Interviewer: The target is a CBM20 domain-containing protein: MKKTTTKITKAASSSSRPAAARPARKAPAKKPAARTTSTKINATIDVGFGNTLYIRGEGPGLSWDRGLAMDCTADDQWTITISDAATPIVFKFLLNDTTWCAGNDYTVEPGGSTTVTPIF

The starting binder is a nanobody: QVQLVETGGGLVQTGGSLRLSCKASGRTFNILRMGWFRQAPGKERDFVAKIFWGDGSTTYADSVKGRFTISRDNASNMVYLLMNNLKPEDTAVYYCAAHLRPSSGSRYGTPDVYWGQGTQVTVSS

Predicted structure:
């Protein structure tokens, strides 16, 4: 299999001595790498005038230590688009980046879209 | 930071009309939406109307639907409240408010709302 191996930048993937476990790689990478994967996360909730819904989690540009402000598109509609996710995004919502919503973490698959109604 | 100045309050008889104006100045490019709130003596501040800065979508409290109209002029950073068919229970101090988008470097857990000083509306029987 050939190719693309010119992208040696992946070098970091095996500091271990895993030996020959990698001789046969996988199907060749597809043009998907030339396009940005877009994952959309929506929340339906009115949190009051002046308050902002934030998102924290695991994903490109996300962190559990500091939230990103979501965009408000209607009194009860909040959205954010995450580019280039390669694994499921795990996330929760906060009011003003200080008060966590109730319940378990949410997830969304790369390239997917989800709409949830958090409870505070 | 945004500063808001309301004008247009006054005394009017039941059934009358008033138009309130609010001028926004300062860092107005971050405004997400603007609104009007009112506070009668001894009561908490109540929502009246709001308008999204982008698409101009409006929302009204049930008690004012059909009588009040919020509008805006983006070029002058003005928001208006046209109040028709006024009733004594509309008597209150009316406040203009701005909800700003947080800047990416300063999200620290406080609401991003700014208030004007208010203008008195008195509706006489």

How does it sit, numbering each chain sequentially?

Designer: Binder residues Arg33, Phe37, Lys50, Ala97, His99 and Val113 gather around the target's loop residue Phe49. Arg33 and Lys50 also form salt bridges with target Asp75, while binder Phe52 lies along a strand. All structures and outcomes here are computed, with none confirmed by experiment.

Interviewer: In the binder's CDR3, Pro102 touches target Thr52 and Ala69, Arg107 touches target Leu68, and Ser103 and Thr110 have no steady partners. Is Pro102→Ile, Ser103→Pro, Arg107→His plus Thr110→Lys stronger, weaker or unchanged?

Designer: Predicted stronger, so it becomes the template for further substitutions. Ile102 keeps proline's partners, while His107 adds target Arg66 and a hydrogen bond to the Gly67 backbone. Binder Lys50 gains a salt bridge to target Asp46. No single substitution can take the credit.

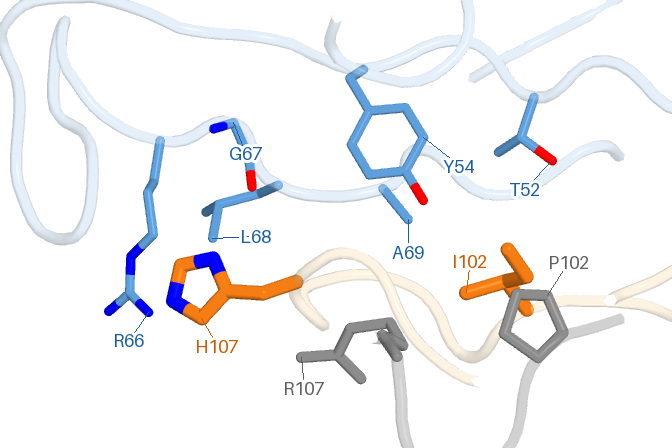
Arg107→His and Pro102→Ile, old side chains gray and new orange, with target Thr52, Tyr54 and Arg66 through Ala69 in blue. Dashes in these pictures mark polar contacts in a single prediction; a bond that most other predictions lack is treated as absent in the text.

Interviewer: Arg33 in CDR1 contacts target Phe49 and Asp75. Would Arg33→Gly bind less well than the template?

Designer: Yes, far less well in the prediction, with no reliable placement. Glycine probably forfeits both the packing and the charge pairing.

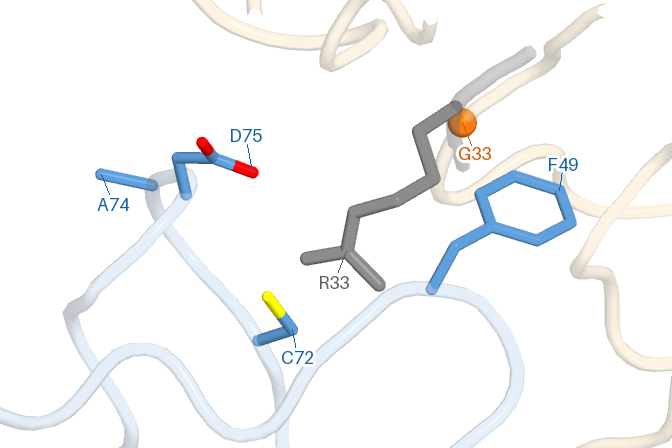
Arg33→Gly near target Phe49 and Asp75.

Interviewer: Binder Ser104 touches target Asp71, Gly105 bonds to target Ala69 backbone to backbone, Val113 now meets target Gly50, and Asp55 lacks a steady contact. Does Asp55→Leu, Ser104→Trp, Gly105→Tyr plus Val113→His raise, lower or preserve binding?

Designer: It lowers predicted binding sharply. Trp104 reaches target Leu68 and His113 bonds to the Gly50 backbone, but the nanobody shifts, losing the salt bridges from Arg33 to target Asp75 and Lys50 to target Asp46. Added CDR3 bulk may be responsible.

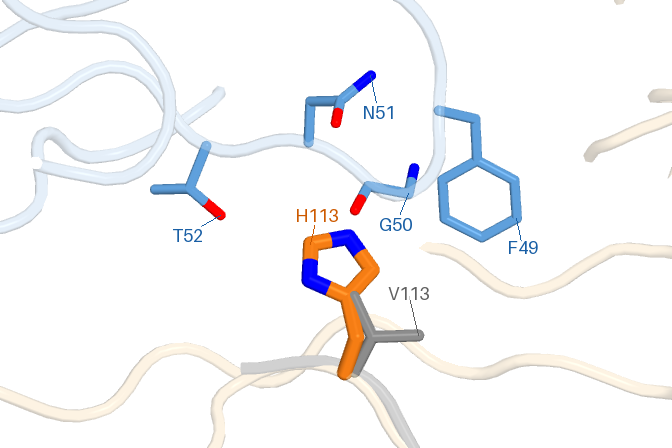
Val113→His beside target Phe49 through Thr52.

Interviewer: Phe52 in CDR2 covers target Cys72 through Asp75. True or false: Phe52→Asp binds about as well as the template?

Designer: False; it is modelled as far worse and finds no convincing pose. Aspartate removes a broad packing surface and may repel Asp75.

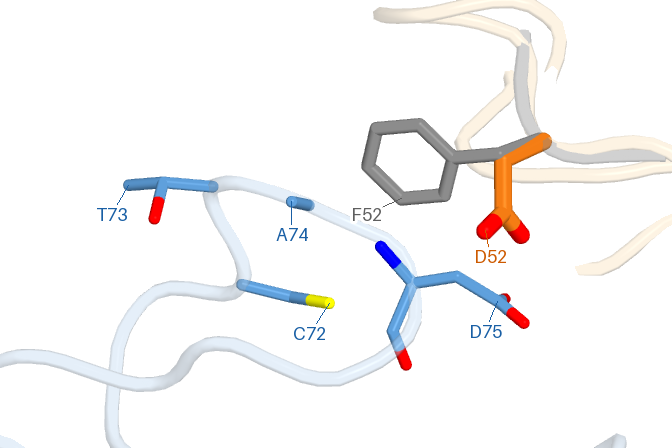
Phe52→Asp against target Cys72 through Asp75.

Interviewer: Arg101 in CDR3 pairs with target Asp71 and hydrogen-bonds to the Cys72 backbone. Is Arg101→Tyr stronger, weaker or unchanged?

Designer: Much weaker by prediction, with its placement uncertain. Tyrosine cannot supply the positive charge that Asp71 seems to favor.

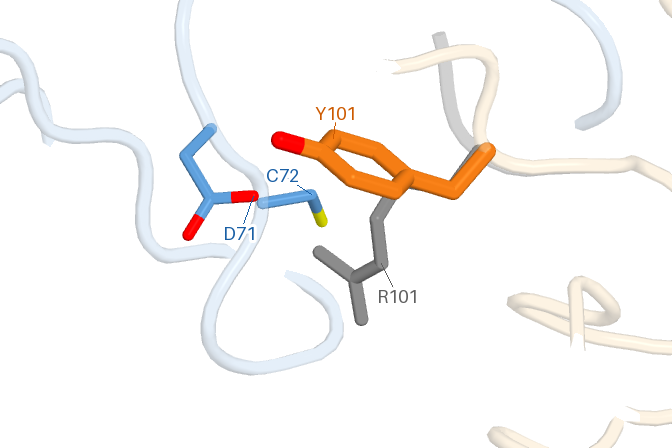
Arg101→Tyr near target Asp71 and Cys72.

Interviewer: Binder Ser57 grazes target Asp75, Ala97 touches target Phe49, Ser106 shares a backbone hydrogen bond with target Ala69, and Gly109 has no steady partner. Would Ser57→Gln, Ala97→Leu, Ser106→Tyr plus Gly109→Ala bind less well?

Designer: Yes, computed binding falls steeply. Leu97 still touches Phe49, but the pose moves, Tyr106 loses the backbone bond, and binder His99 loses its Phe49 packing and its bond to target Gly50. Crowding is plausible, though no culprit is isolated.

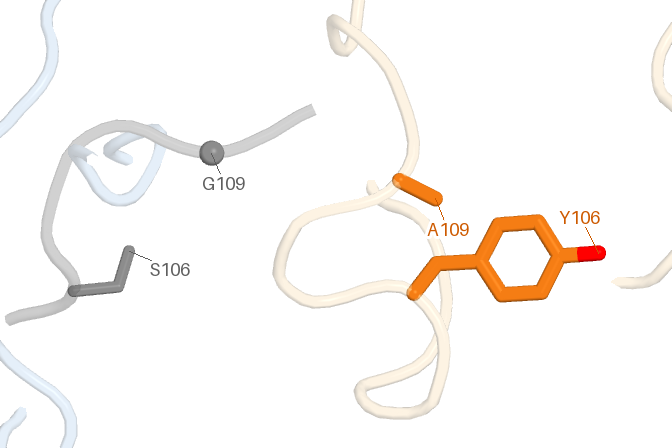
Ser106→Tyr and Gly109→Ala, with no target residue close enough to draw.

Interviewer: Lys50 in CDR2 bridges target Asp46 and Asp75 while resting against Phe49. Does Lys50→Ile raise, lower or preserve binding?

Designer: It greatly lowers expected binding, leaving no dependable pose. Isoleucine offers hydrocarbon, but the two aspartates probably need a positive partner.

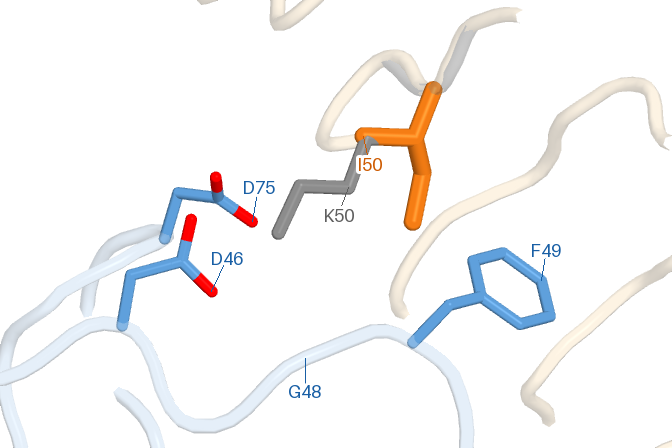
Lys50→Ile among target Asp46, Phe49 and Asp75.

Interviewer: Ala97, at the base of CDR3, touches target Phe49. True or false: Ala97→Phe leaves binding about equal?

Designer: False; the variant is predicted to be far worse and cannot be placed confidently. There may be little room beside Phe49, which also fits the variant containing Leu97.

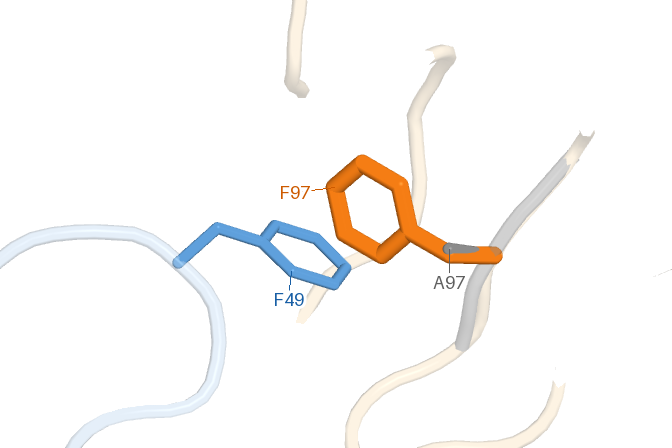
Ala97→Phe beside target Phe49.

Interviewer: Return to binder Lys50, between the target's two aspartates. Is Lys50→Asp stronger, weaker or unchanged?

Designer: Far weaker as modelled, with no settled arrangement. Reversing the charge likely turns attraction into repulsion.

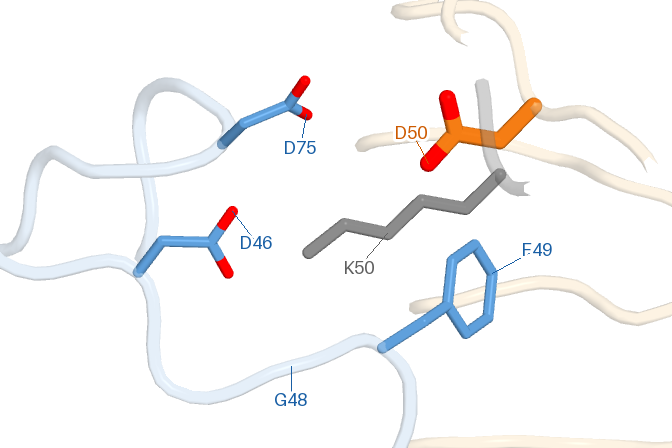
Lys50→Asp among target Asp46, Phe49 and Asp75.

Interviewer: Binder Arg33 and Lys50 hold target Phe49 and Asp75, Gly105 bonds to target Ala69, and Asp112 brushes target Gly50 and Thr52. Would Arg33→Tyr, Lys50→Glu, Gly105→Tyr plus Asp112→Gln bind less well?

Designer: Yes, the prediction is far poorer and yields no trustworthy pose. Losing two positive charges at an acidic patch is a likely contributor, but the effects cannot be separated.

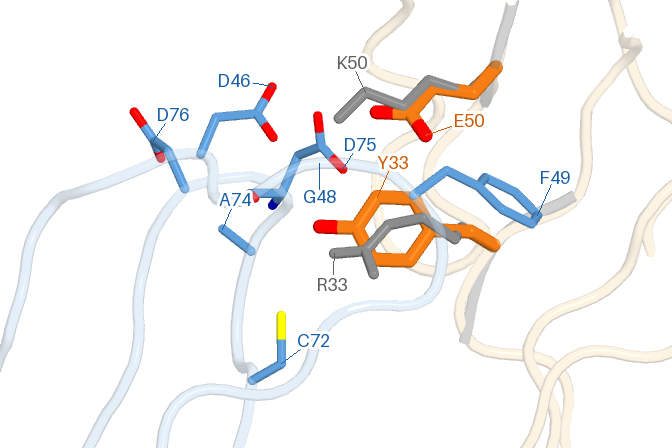
Arg33→Tyr and Lys50→Glu near target Asp46, Phe49, Asp75 and Asp76.

Interviewer: Consider Lys50→Leu, again replacing the binder's link to target Asp46 and Asp75. Does it raise, lower or preserve binding?

Designer: It lowers computed binding severely, and the placement is again unreliable. Every replacement tried here removes the positive charge, suggesting that packing alone is insufficient.

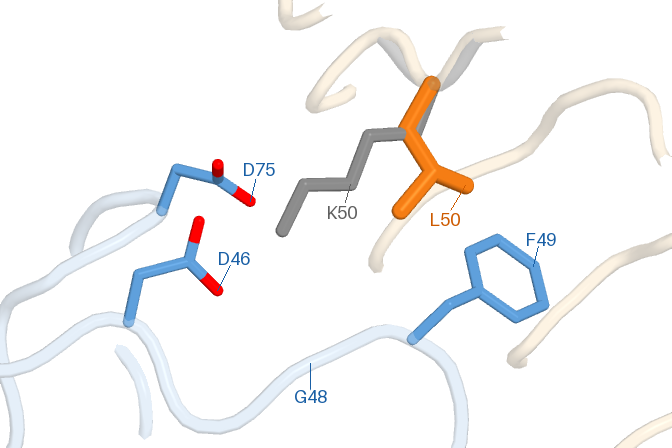
Lys50→Leu among target Asp46, Phe49 and Asp75.

Interviewer: Binder Phe52 lies along the target stretch ending at Asp75. True or false: Phe52→Lys roughly matches the template?

Designer: False; predicted binding is much worse, without a clear pose. Since both charges fare badly, the ring's flat surface is probably what matters.

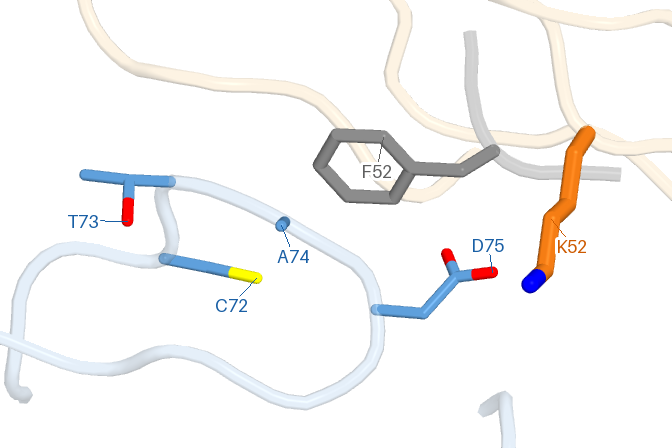
Phe52→Lys against target Cys72 through Asp75.

Interviewer: Ser104 in CDR3 sits against target Asp71. Is Ser104→Arg stronger, weaker or unchanged?

Designer: Much weaker in the prediction. Arginine only skims target Ala69 and Asp71, forming no salt bridge, and binder Val113 loses target Gly50. A small residue may fit best, consistent with the variant containing Trp104.

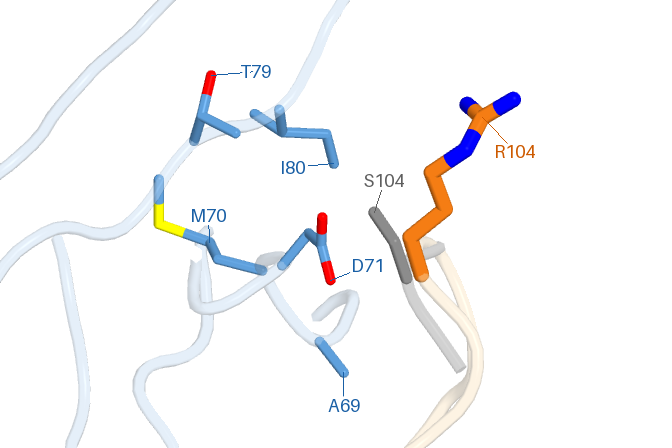
Ser104→Arg near target Ala69, Met70 and Asp71.

Interviewer: Ser57 in CDR2 just reaches target Asp75. Would Ser57→Thr bind less well?

Designer: No, it is expected to bind better, and becomes the template. Threonine still only grazes Asp75, but binder Arg33 gains a hydrogen bond to that residue's backbone. The benefit may be indirect; threonine's own contacts don't explain it.

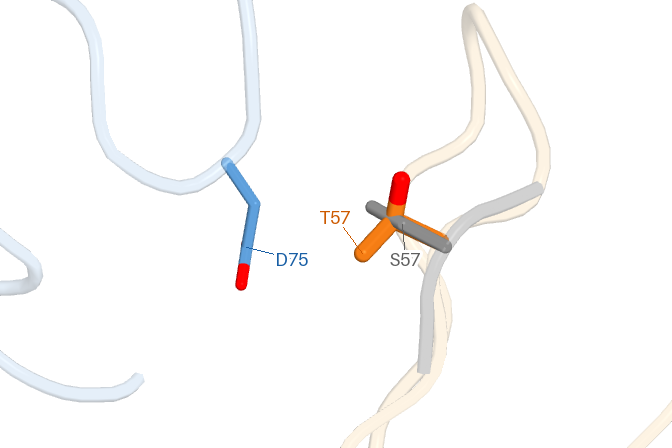
Ser57→Thr beside target Asp75.

Interviewer: His99 in CDR3 lies against target Phe49 and Gly50, bonding to the latter's backbone. Does His99→Gln raise, lower or preserve binding?

Designer: It raises predicted binding greatly and is carried forward. Glutamine keeps those contacts and adds a hydrogen bond to the target's Asn51 backbone. Binder Lys110 now engages target Gly50, Asn51 and Asn96, although Val113 leaves Gly50. The flexible amide probably matches this loop's backbone better than a rigid ring.

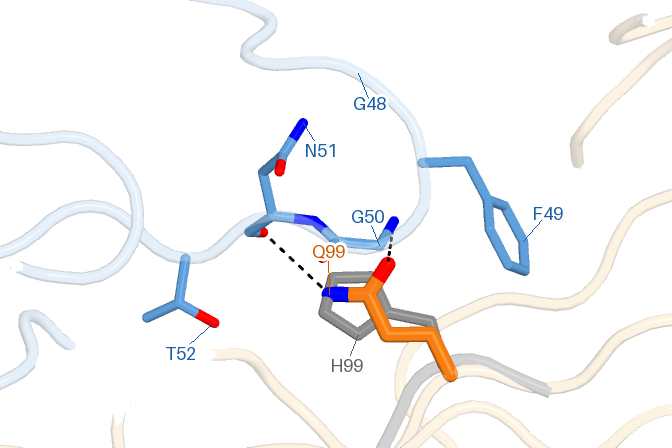
His99→Gln beside target Gly48 through Thr52.

Interviewer: Which design comes out best overall?

Designer: The one combining Ser57→Thr, His99→Gln, Pro102→Ile, Ser103→Pro, Arg107→His and Thr110→Lys, predicted to bind far better than the start, with a confidently modelled interface: QVQLVETGGGLVQTGGSLRLSCKASGRTFNILRMGWFRQAPGKERDFVAKIFWGDGTTTYADSVKGRFTISRDNASNMVYLLMNNLKPEDTAVYYCAAQLRIPSGSHYGKPDVYWGQGTQVTVSS

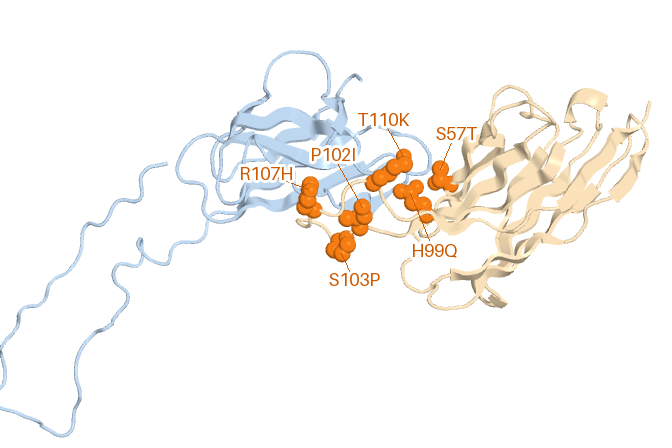
The final complex, target pale blue and binder pale orange, with side chains that differ from the start as orange spheres.

Interviewer: What does this target want from a binder?

Designer: The predictions favor positive side chains facing its aspartates: binder Arg33 at Asp75, Lys50 between Asp46 and Asp75, and Arg101 at Asp71. They favor aromatic Phe52 along the target strand, small Ala97 beside target Phe49, glutamine at binder position 99 to bond with that loop's backbone, and threonine at 57. CDR3 fares best lying close, with small Ser104 and backbone bonds from Gly105 and Ser106 to target Ala69. The predictions disfavor removing those positive charges, putting a charge at binder position 52, or adding bulk at 97 and 104. Bulk at 105 and 106 is also suspect, though it appears only in combinations.